Reading the interface of a minibinder for methyltransferase H

The target is ribosomal RNA large subunit methyltransferase H from Terriglobus roseus: MALKVSLLAVRAGAADKAVESLAQDYLKRCGRTLPAAARTFRTEAGLLENVADERKSGATLFFIADLGGASLDSLQFADKLRSARDNGVRHVVLAIGPASGWSAEARAAADLRLSLGAMTLPHELAWLILAEQIYRASTILQGHPYHLGH

The starting binder has 68 residues: SEREEAFRRLVEKLVRWQKRNPELLSEESLRQRLRRAYRIFKDGAPDLMSEEELDAYIERVIERVRRE

Predicted starting complex, target first:
């Protein structure tokens, strides 16, 4: 049973081209084990509408990066993805909110609020860190030694 | 290189951000975050600055931004 992951963000302006390229490379490297893609939105409302649409298409979990979120290490995050896949979830969305923080509506819609250590950082660094974390989780799920050497 | 230039730009941005938001991110947490970012940029880019050069570079940027 295949699980895909989307990395979403509310728009923070144009990203540095090299940072974006590196983030996309990590998502591409997830391969068929954990298909991953990224998308940005101009508004929180647009992002939430996209998640609602995804939930209509199949079992979807909505995770948000949030200051008050659970502090997970990489193994714990990979375990969340493994558990979701084992329970028939088709899509996990991990989202970075606007600079002003998530609304109460967004927090209420989320299935999990997590920190992954990125929450007080500029959009570009958070984006890159989360892209790398998704890749790292994919390597843990497939038993690739990347996590052990990085 | 392009990756090294991008990393240097990111360091500048985060150091300046930290100066504006010291209550959200301590200087020590800033250093830890920059070291994490370095490992990401270094992956597959052996020509990127060394770890010794990294620490010196971060301190130079912190000091420079502090003076502004």
């Amino acid at each position: 049973m295949a699980l895909k992951v989307s990395l979403l963000a509310v728009r923070a302006g144009a990203a540095d081209k090299a940072v974006e390229s590196l983030a996309q490379d990590y998502l591409k490297r997830c391969g068929r084990t954990l298909p991953a893609a990224a998308r940005t939105f101009r508004t929180e409302a647009g992002l939430l509408e996209n998640v609602a649409d995804e939930r209509k298409s199949g079992a979807t979990l909505f995770f948000i990066a949030d200051l008050g979120g659970a502090s997970l290490d990489s193994l714990q995050f990979a375990d969340k993805l493994r558990s979701a896949r084992d329970n028939g979830v088709r899509h996990v969305v991990l989202a970075i909110g606007p600079a002003s923080g998530w609304s109460a509506e967004a927090r209420a819609a989320a299935d999990l609020r997590l920190s992954l250590g990125a929450m007080t950082l500029p959009h570009e660094l958070a984006w890159l860190i989360l892209a790398e974390q998704i890749y790292r989780a994919s390597t843990i799920l497939q038993g690739h030694p990347y996590h052990l050497g990085h | 290189s392009e990756r090294e230039e991008a990393f240097r730009r990111l360091v500048e941005k985060l150091v300046r951000w930290q100066k504006r938001n010291p209550e959200l991110l301590s200087e020590e947490s800033l250093r830890q975050r920059l070291r994490r970012a370095y490992r990401i940029f270094k992956d597959g880019a052996p020509d990127l600055m060394s770890e010794e050069e990294l620490d010196a570079y971060i301190e130079r940027v912190i000091e420079r931004v502090r003076r502004e």

The site is largely helical. The target's L22, Y26, L125, L128 and I129 form a hydrophobic surface, with D16, D25, R29, E124 and E132 around it and a loop from G117 to P122 alongside. The binder's first helix lays L10, L14 and W17 against the target's T120, P122 and L125, while its R9 and K13 make salt bridges to the target's D16 and E124. From the second helix, R33 and R36 hydrogen-bond to the target's backbone, I40 and F41 cover the patch around the target's L22 and L128, and D43 reaches the target's Y26 and R29.

Nothing here was measured: every structure and every effect is predicted. Each round makes swaps in the best design so far, the reference, and is judged against it. Swaps are always in the binder.

If L14K and R36N are made together, the binder is predicted to bind far worse, and the start remains the reference. L14 lay against the target's P122 and L125, and R36 touched its I129 and bonded to its L116 backbone. The variant cannot be placed reliably. A lysine charge on a nonpolar surface is a plausible cause, but so is the lost reach of the arginine.

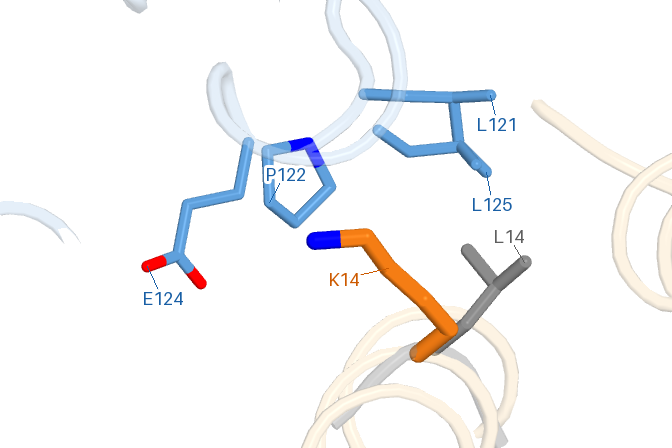
L14K beside the target's P122 and L125, with the old side chain gray, the new one orange and target residues blue. The close-ups each come from a single predicted structure, whose polar contacts are dashed; the text goes by what most predictions agree on, which may be fewer bonds.

The next round pairs W17H with R33Y, which improves predicted affinity and gives a new reference. The smaller H17 keeps the tryptophan's contact with the target's P122, though not T120. Y33 still rests on the target's L121, and its hydrogen bond goes to the backbone of A118, where the arginine's went to G117. A ring with a hydroxyl seems suited to a leucine flanked by exposed backbone, although the credit cannot be divided between the swaps.

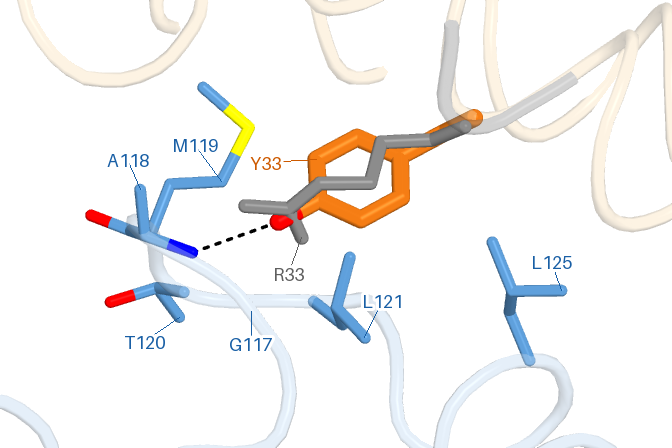
R33Y with the target's G117, A118 and L121.

Introduced into this binder, A37R is a large setback for predicted binding and is dropped. A37 only grazes the target's L125, and with arginine there the complex has no dependable model. Light contact need not mean spare room: the alanine probably sits where the surfaces are too close for a long, charged side chain.

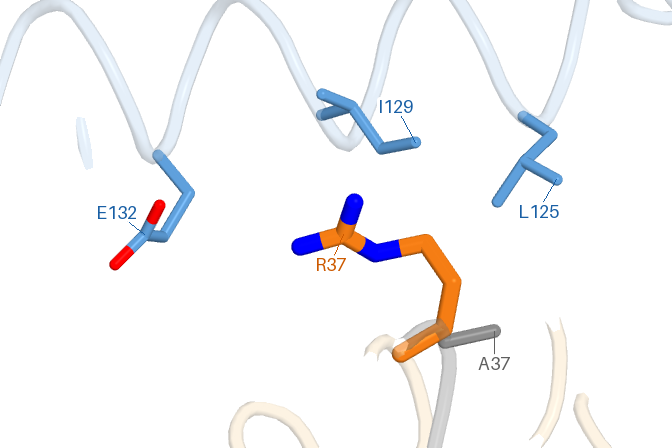
A37R laid onto the reference pose, near the target's L125, I129 and E132.

For Y33H with R36I, the computed verdict is an impaired binder, so the reference stands. H33 still touches the target's L121 but lacks the bond to the A118 backbone, perhaps because histidine is too short. I36 meets the target's I129 as the arginine did, and the binder's D43 gains contact with the target's Y26. The missing bond is the visible loss, though either swap could be responsible.

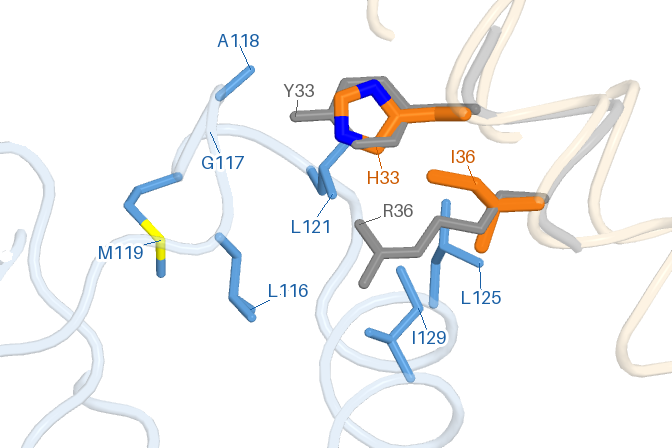
Y33H and R36I with the target's A118, L121 and I129.

The variant carrying L14V and L24R is predicted to outperform the reference, and replaces it. V14 holds the same target residues as leucine, P122 and L125, so a smaller hydrophobe evidently fits. In the binder's loop, L24 had no lasting contact, whereas R24 lies against the target's T120. That added contact may explain the gain, which comes even as the binder's I40 loses touch with the target's L22, but neither swap is tested alone.

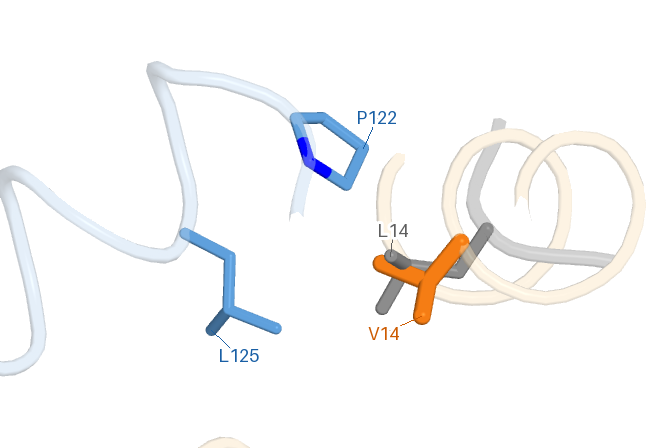
L14V against the target's P122 and L125.

With L25M, Y33F and F41D, the binder is expected to bind far worse, and none is kept. The binder's L25 and Y33 shared the target's L121, Y33 also reached I129, and F41 covered the target's L22 and L128. No trustworthy arrangement emerges for the variant. The first two swaps are chemically mild, so I suspect the carboxylate placed between two leucines, without being able to isolate it.

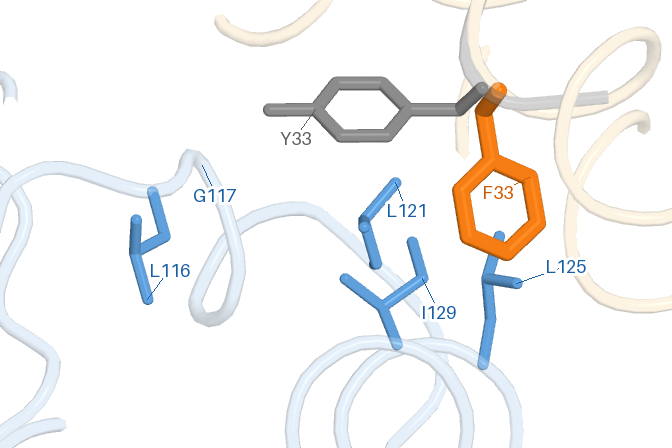
Y33F laid onto the reference pose, with the target's G117, L121 and I129.

Combining A6S with L25Y weakens predicted affinity, leaving the reference unchanged. S6 gains a hydrogen bond to the target's D16, which alanine only brushed. But Y25 merely skims the target's T120, L121 and P122, where leucine sat firmly on L121. The binder's H17 also loses a bond to the target's T120 backbone, and Y33 loses the target's I129. The bulkier ring may unsettle its neighbors by more than the serine repays.

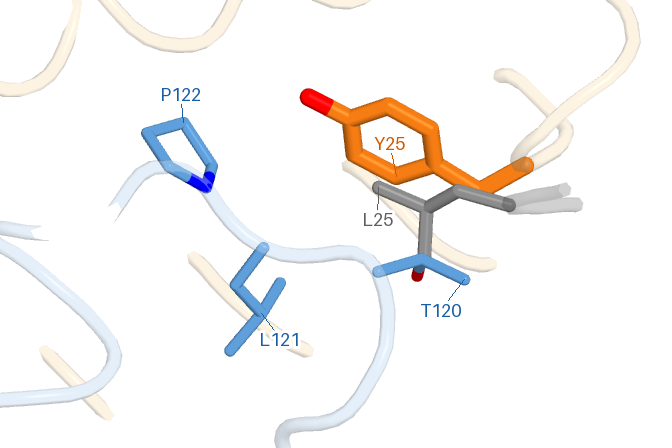
L25Y beside the target's T120, L121 and P122.

On its own, G44A is a neutral change for predicted binding and is not adopted. Glycine had no persistent contact, and the new methyl just reaches the target's L22. A salt bridge also appears between the binder's R3 and the target's D25, with no clear benefit here.

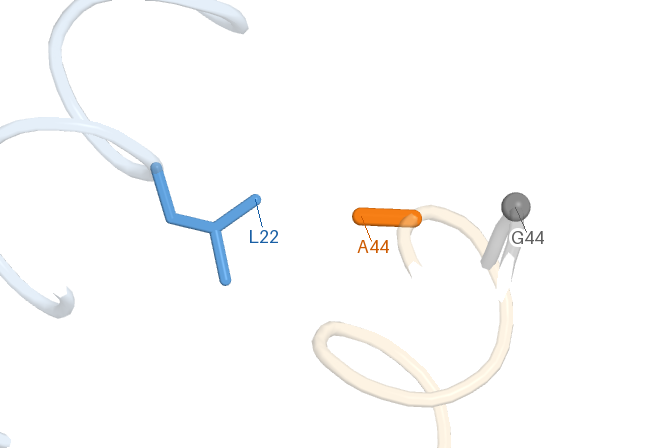
G44A near the target's L22.

The next round brings H17I, Y33L and I40Y, and the modelled result is a poorer binder, which is set aside. I17 touches the target's M119 and P122 but cannot make histidine's bond to the T120 backbone. L33 keeps the target's L121 and trades I129 for L125, while Y40 keeps L128 and E132 and trades Y26 for I129. The binder's V14 comes off the target's L125, its L25 moves from L121 to M119, and its F41 picks up V19. This looks like a general reseating, with no single swap clearly to blame.

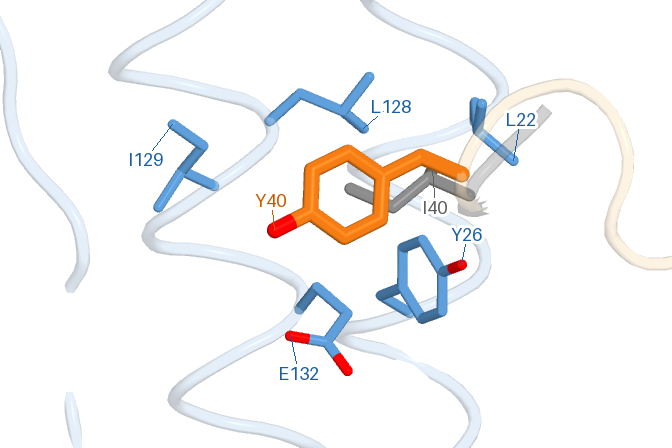
I40Y among the target's Y26, L128, I129 and E132.

D43G alone is predicted to perform on par with the reference, which stays. The salt bridge to the target's R29 goes, and glycine only brushes the target's Y26 and H150, but the backbone of the binder's I40 gains a hydrogen bond to Y26. Either the bridge is worth little or the new bond offsets it.

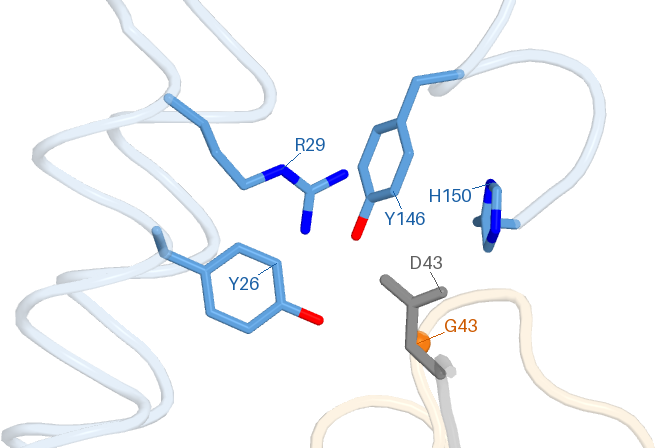
D43G with the target's Y26, R29 and H150.

If D43G, G44A and L54A are made together, predicted binding is better, and all three enter the reference. G43 replaces the salt bridge with a backbone hydrogen bond to the target's R29, and A44 now rests against the target's Y26. Elsewhere the binder's R3 pairs with the target's D25, the R24 backbone bonds to the target's T120, and Y33 bonds to the A118 backbone. Position 54, in the third helix, has no steady contact before or after. Since the first two swaps were each neutral alone, they may cooperate to seat the helix end, or L54A may act indirectly.

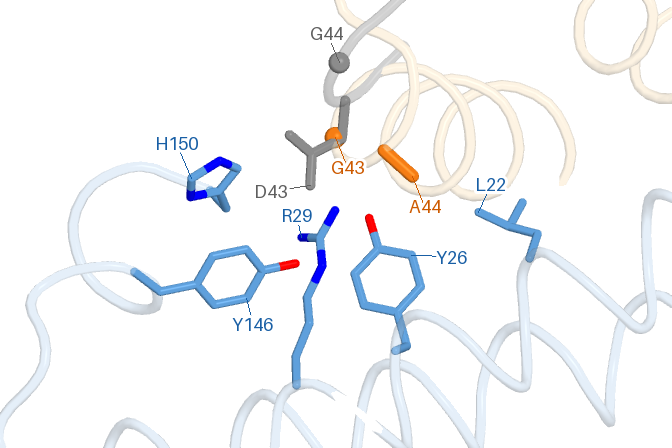
D43G and G44A with the target's L22, Y26 and R29.

Swapping in R24G and L25V leaves predicted affinity about where it is, and the reference is retained. G24 gives up the backbone bond and most of the contact with the target's T120, and V25 meets the target's M119 in place of L121. Y33 shifts its bond from the target's A118 to G117. The binder's loop apparently has more than one workable fit, which argues against R24 being essential.

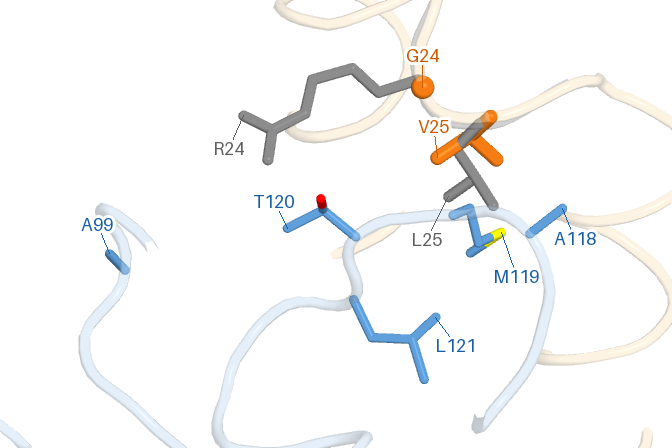
R24G and L25V along the target's M119, T120 and L121.

Together, K13H, R36F and A37G are a large setback for computed binding and are discarded. H13 touches the target's P122 but loses the salt bridge to E124. F36 still meets the target's I129, and G37 still grazes L125. The binder's I40 regains the target's L22, but the bonds from R24 to the target's T120 and from Y33 to its A118 disappear. Both the lost charge pair and a glycine loosening the helix could contribute.

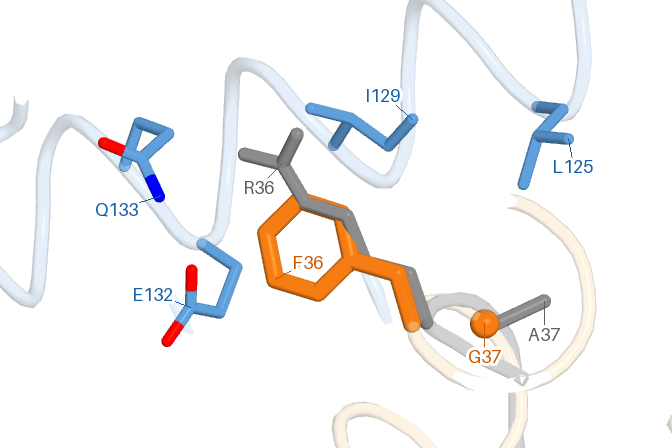
R36F and A37G with the target's L125, I129 and E132.

For R3Q with F41R, the predicted verdict is a severely impaired binder, and the reference holds. R3 lay on the target's L22 and paired with D25, while F41 covered L22 and L128. The variant finds no convincing position on the target. Both charges have now been tried at 41 with this result, suggesting a need for a hydrophobe, although each came with other swaps.

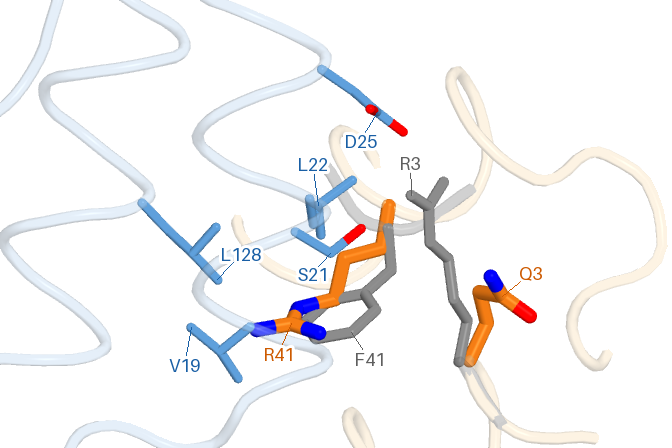
R3Q and F41R laid onto the reference pose, with the target's L22, D25 and L128.

The single swap I40D is predicted to perform far below the reference and is rejected. Isoleucine spanned the target's Y26, L128, I129 and E132. Aspartate hydrogen-bonds to Y26 and still touches L128, but lets go of the rest. R3 loses its bridge to the target's D25, and Y33 its bonds to the target's L116 and A118 backbone. Burying an acid near E132 is probably costly.

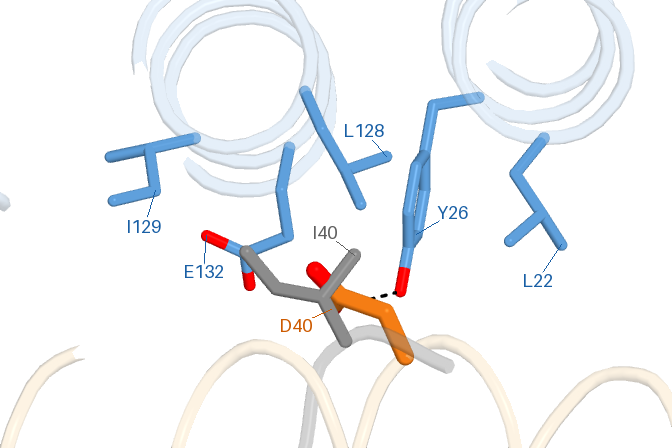
I40D among the target's Y26, L128, I129 and E132.

If I40N is made instead, the binder is again expected to bind far worse, and isoleucine stays. Asparagine holds only the target's Y26, hydrogen bond included. The binder's F41 loses the target's L128, the R3 bridge breaks, and Y33 loses its bond to L116 while gaining one to G117. As asparagine is neutral, charge cannot be the whole explanation at 40; the likelier common cause is lost hydrophobic filling.

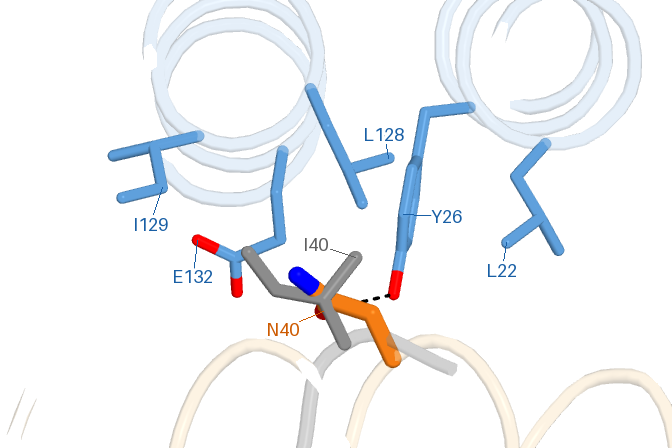
I40N with the target's L22, Y26 and L128.

R3N with E27D lowers predicted affinity, so neither is carried forward. N3 no longer reaches the target's L22 or D25, and the binder's position 27 makes no regular contact with either acid. That points to the loss of arginine's length and charge, though an indirect effect of E27D remains possible.

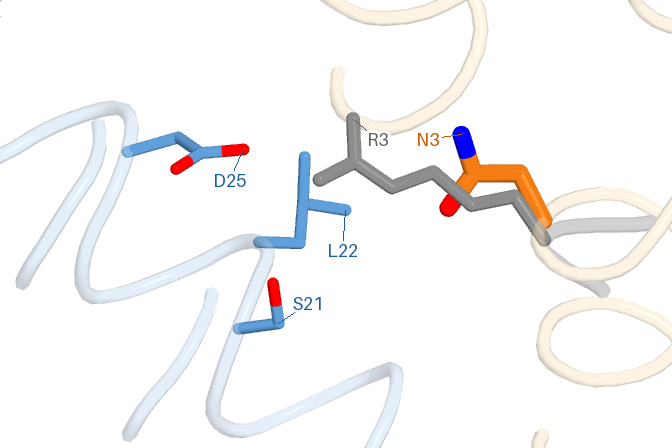
R3N near the target's S21, L22 and D25.

Introduced alone, A44L is an improvement for predicted binding and becomes the reference. Alanine touched only the target's Y26, whereas leucine spreads across L22, D25, Y26 and R29. The R24 backbone bond to the target's T120 is lost, yet the design still gains. Leucine presumably fills a hollow in this target helix that alanine was too small to occupy.

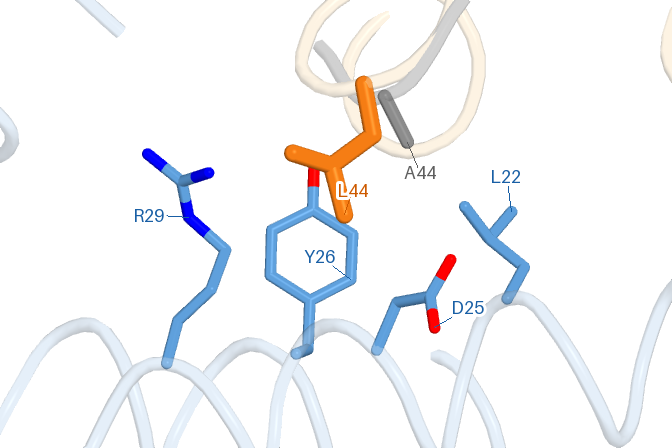
A44L against the target's L22, D25, Y26 and R29.

With R3K, R9Y and L44R, the computed verdict is a weaker binder, and the swaps are not kept. K3 only brushes the target's L22, losing arginine's hydrogen bond to S21 and bridge to D25. Y9 keeps contact with the target's D16 and hydrogen-bonds to E124, but gives up the D16 salt bridge. R44 still lies on the target's L22 and Y26 and pairs with D25, yet brings its charge close to the target's R29. Repulsion and lost bridges may both matter.

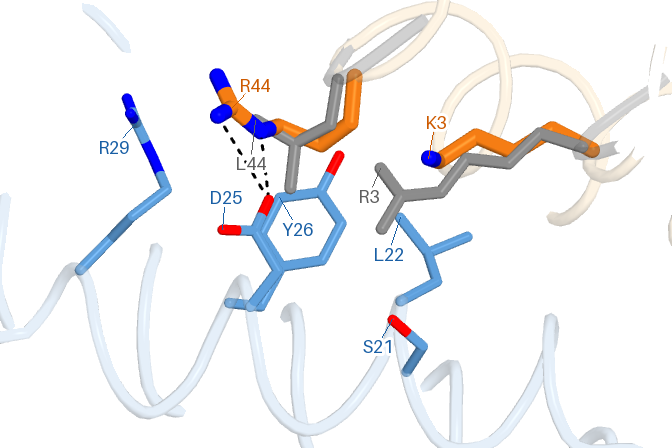
R3K and L44R with the target's S21, L22, D25, Y26 and R29.

The best design overall carries L14V, W17H, L24R, R33Y, D43G, G44L and L54A, and is predicted to bind far better than the start, with a confidently modelled interface: SEREEAFRRLVEKVVRHQKRNPERLSEESLRQYLRRAYRIFKGLAPDLMSEEEADAYIERVIERVRRE

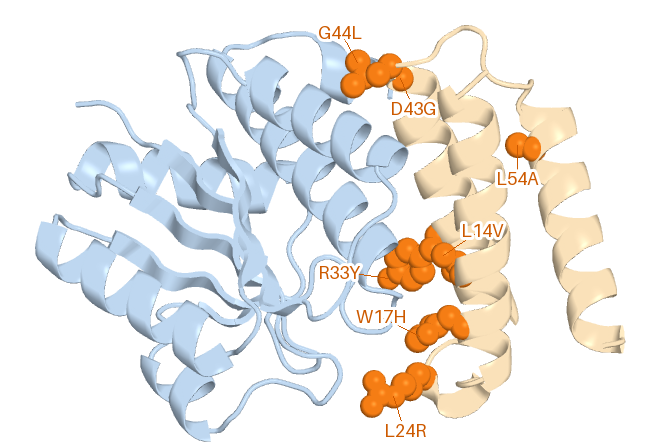
The final complex, with the target pale blue, the binder pale orange and side chains that differ from the start as orange spheres.

The predictions favor a binder whose second helix covers the target's hydrophobic surface closely. The clearest evidence, from single swaps, is for isoleucine at 40 against the target's Y26, L128 and I129, leucine at 44 against its L22 and Y26, and a small residue, alanine, at 37. Combined swaps support phenylalanine at 41, tyrosine at 33 beside the target's loop, and valine at 14 and histidine at 17 near its P122. The binder's L10 also contacts the target's L125, but is never varied.

Around this core, the models favor long basic side chains at the binder's 3, 9 and 13, facing the target's D25, D16 and E124. R36 is best retained, since every variant replacing it fares worse, though never alone. The acid at 43 appears dispensable, and 24 and 25 tolerate smaller residues. What the predictions discourage most is a small polar residue at 40 or arginine at 37, and, less certainly, charge at 14, 41 or 44. At this site, a new hydrogen bond does not seem to repay the loss of a well-fitted hydrophobe.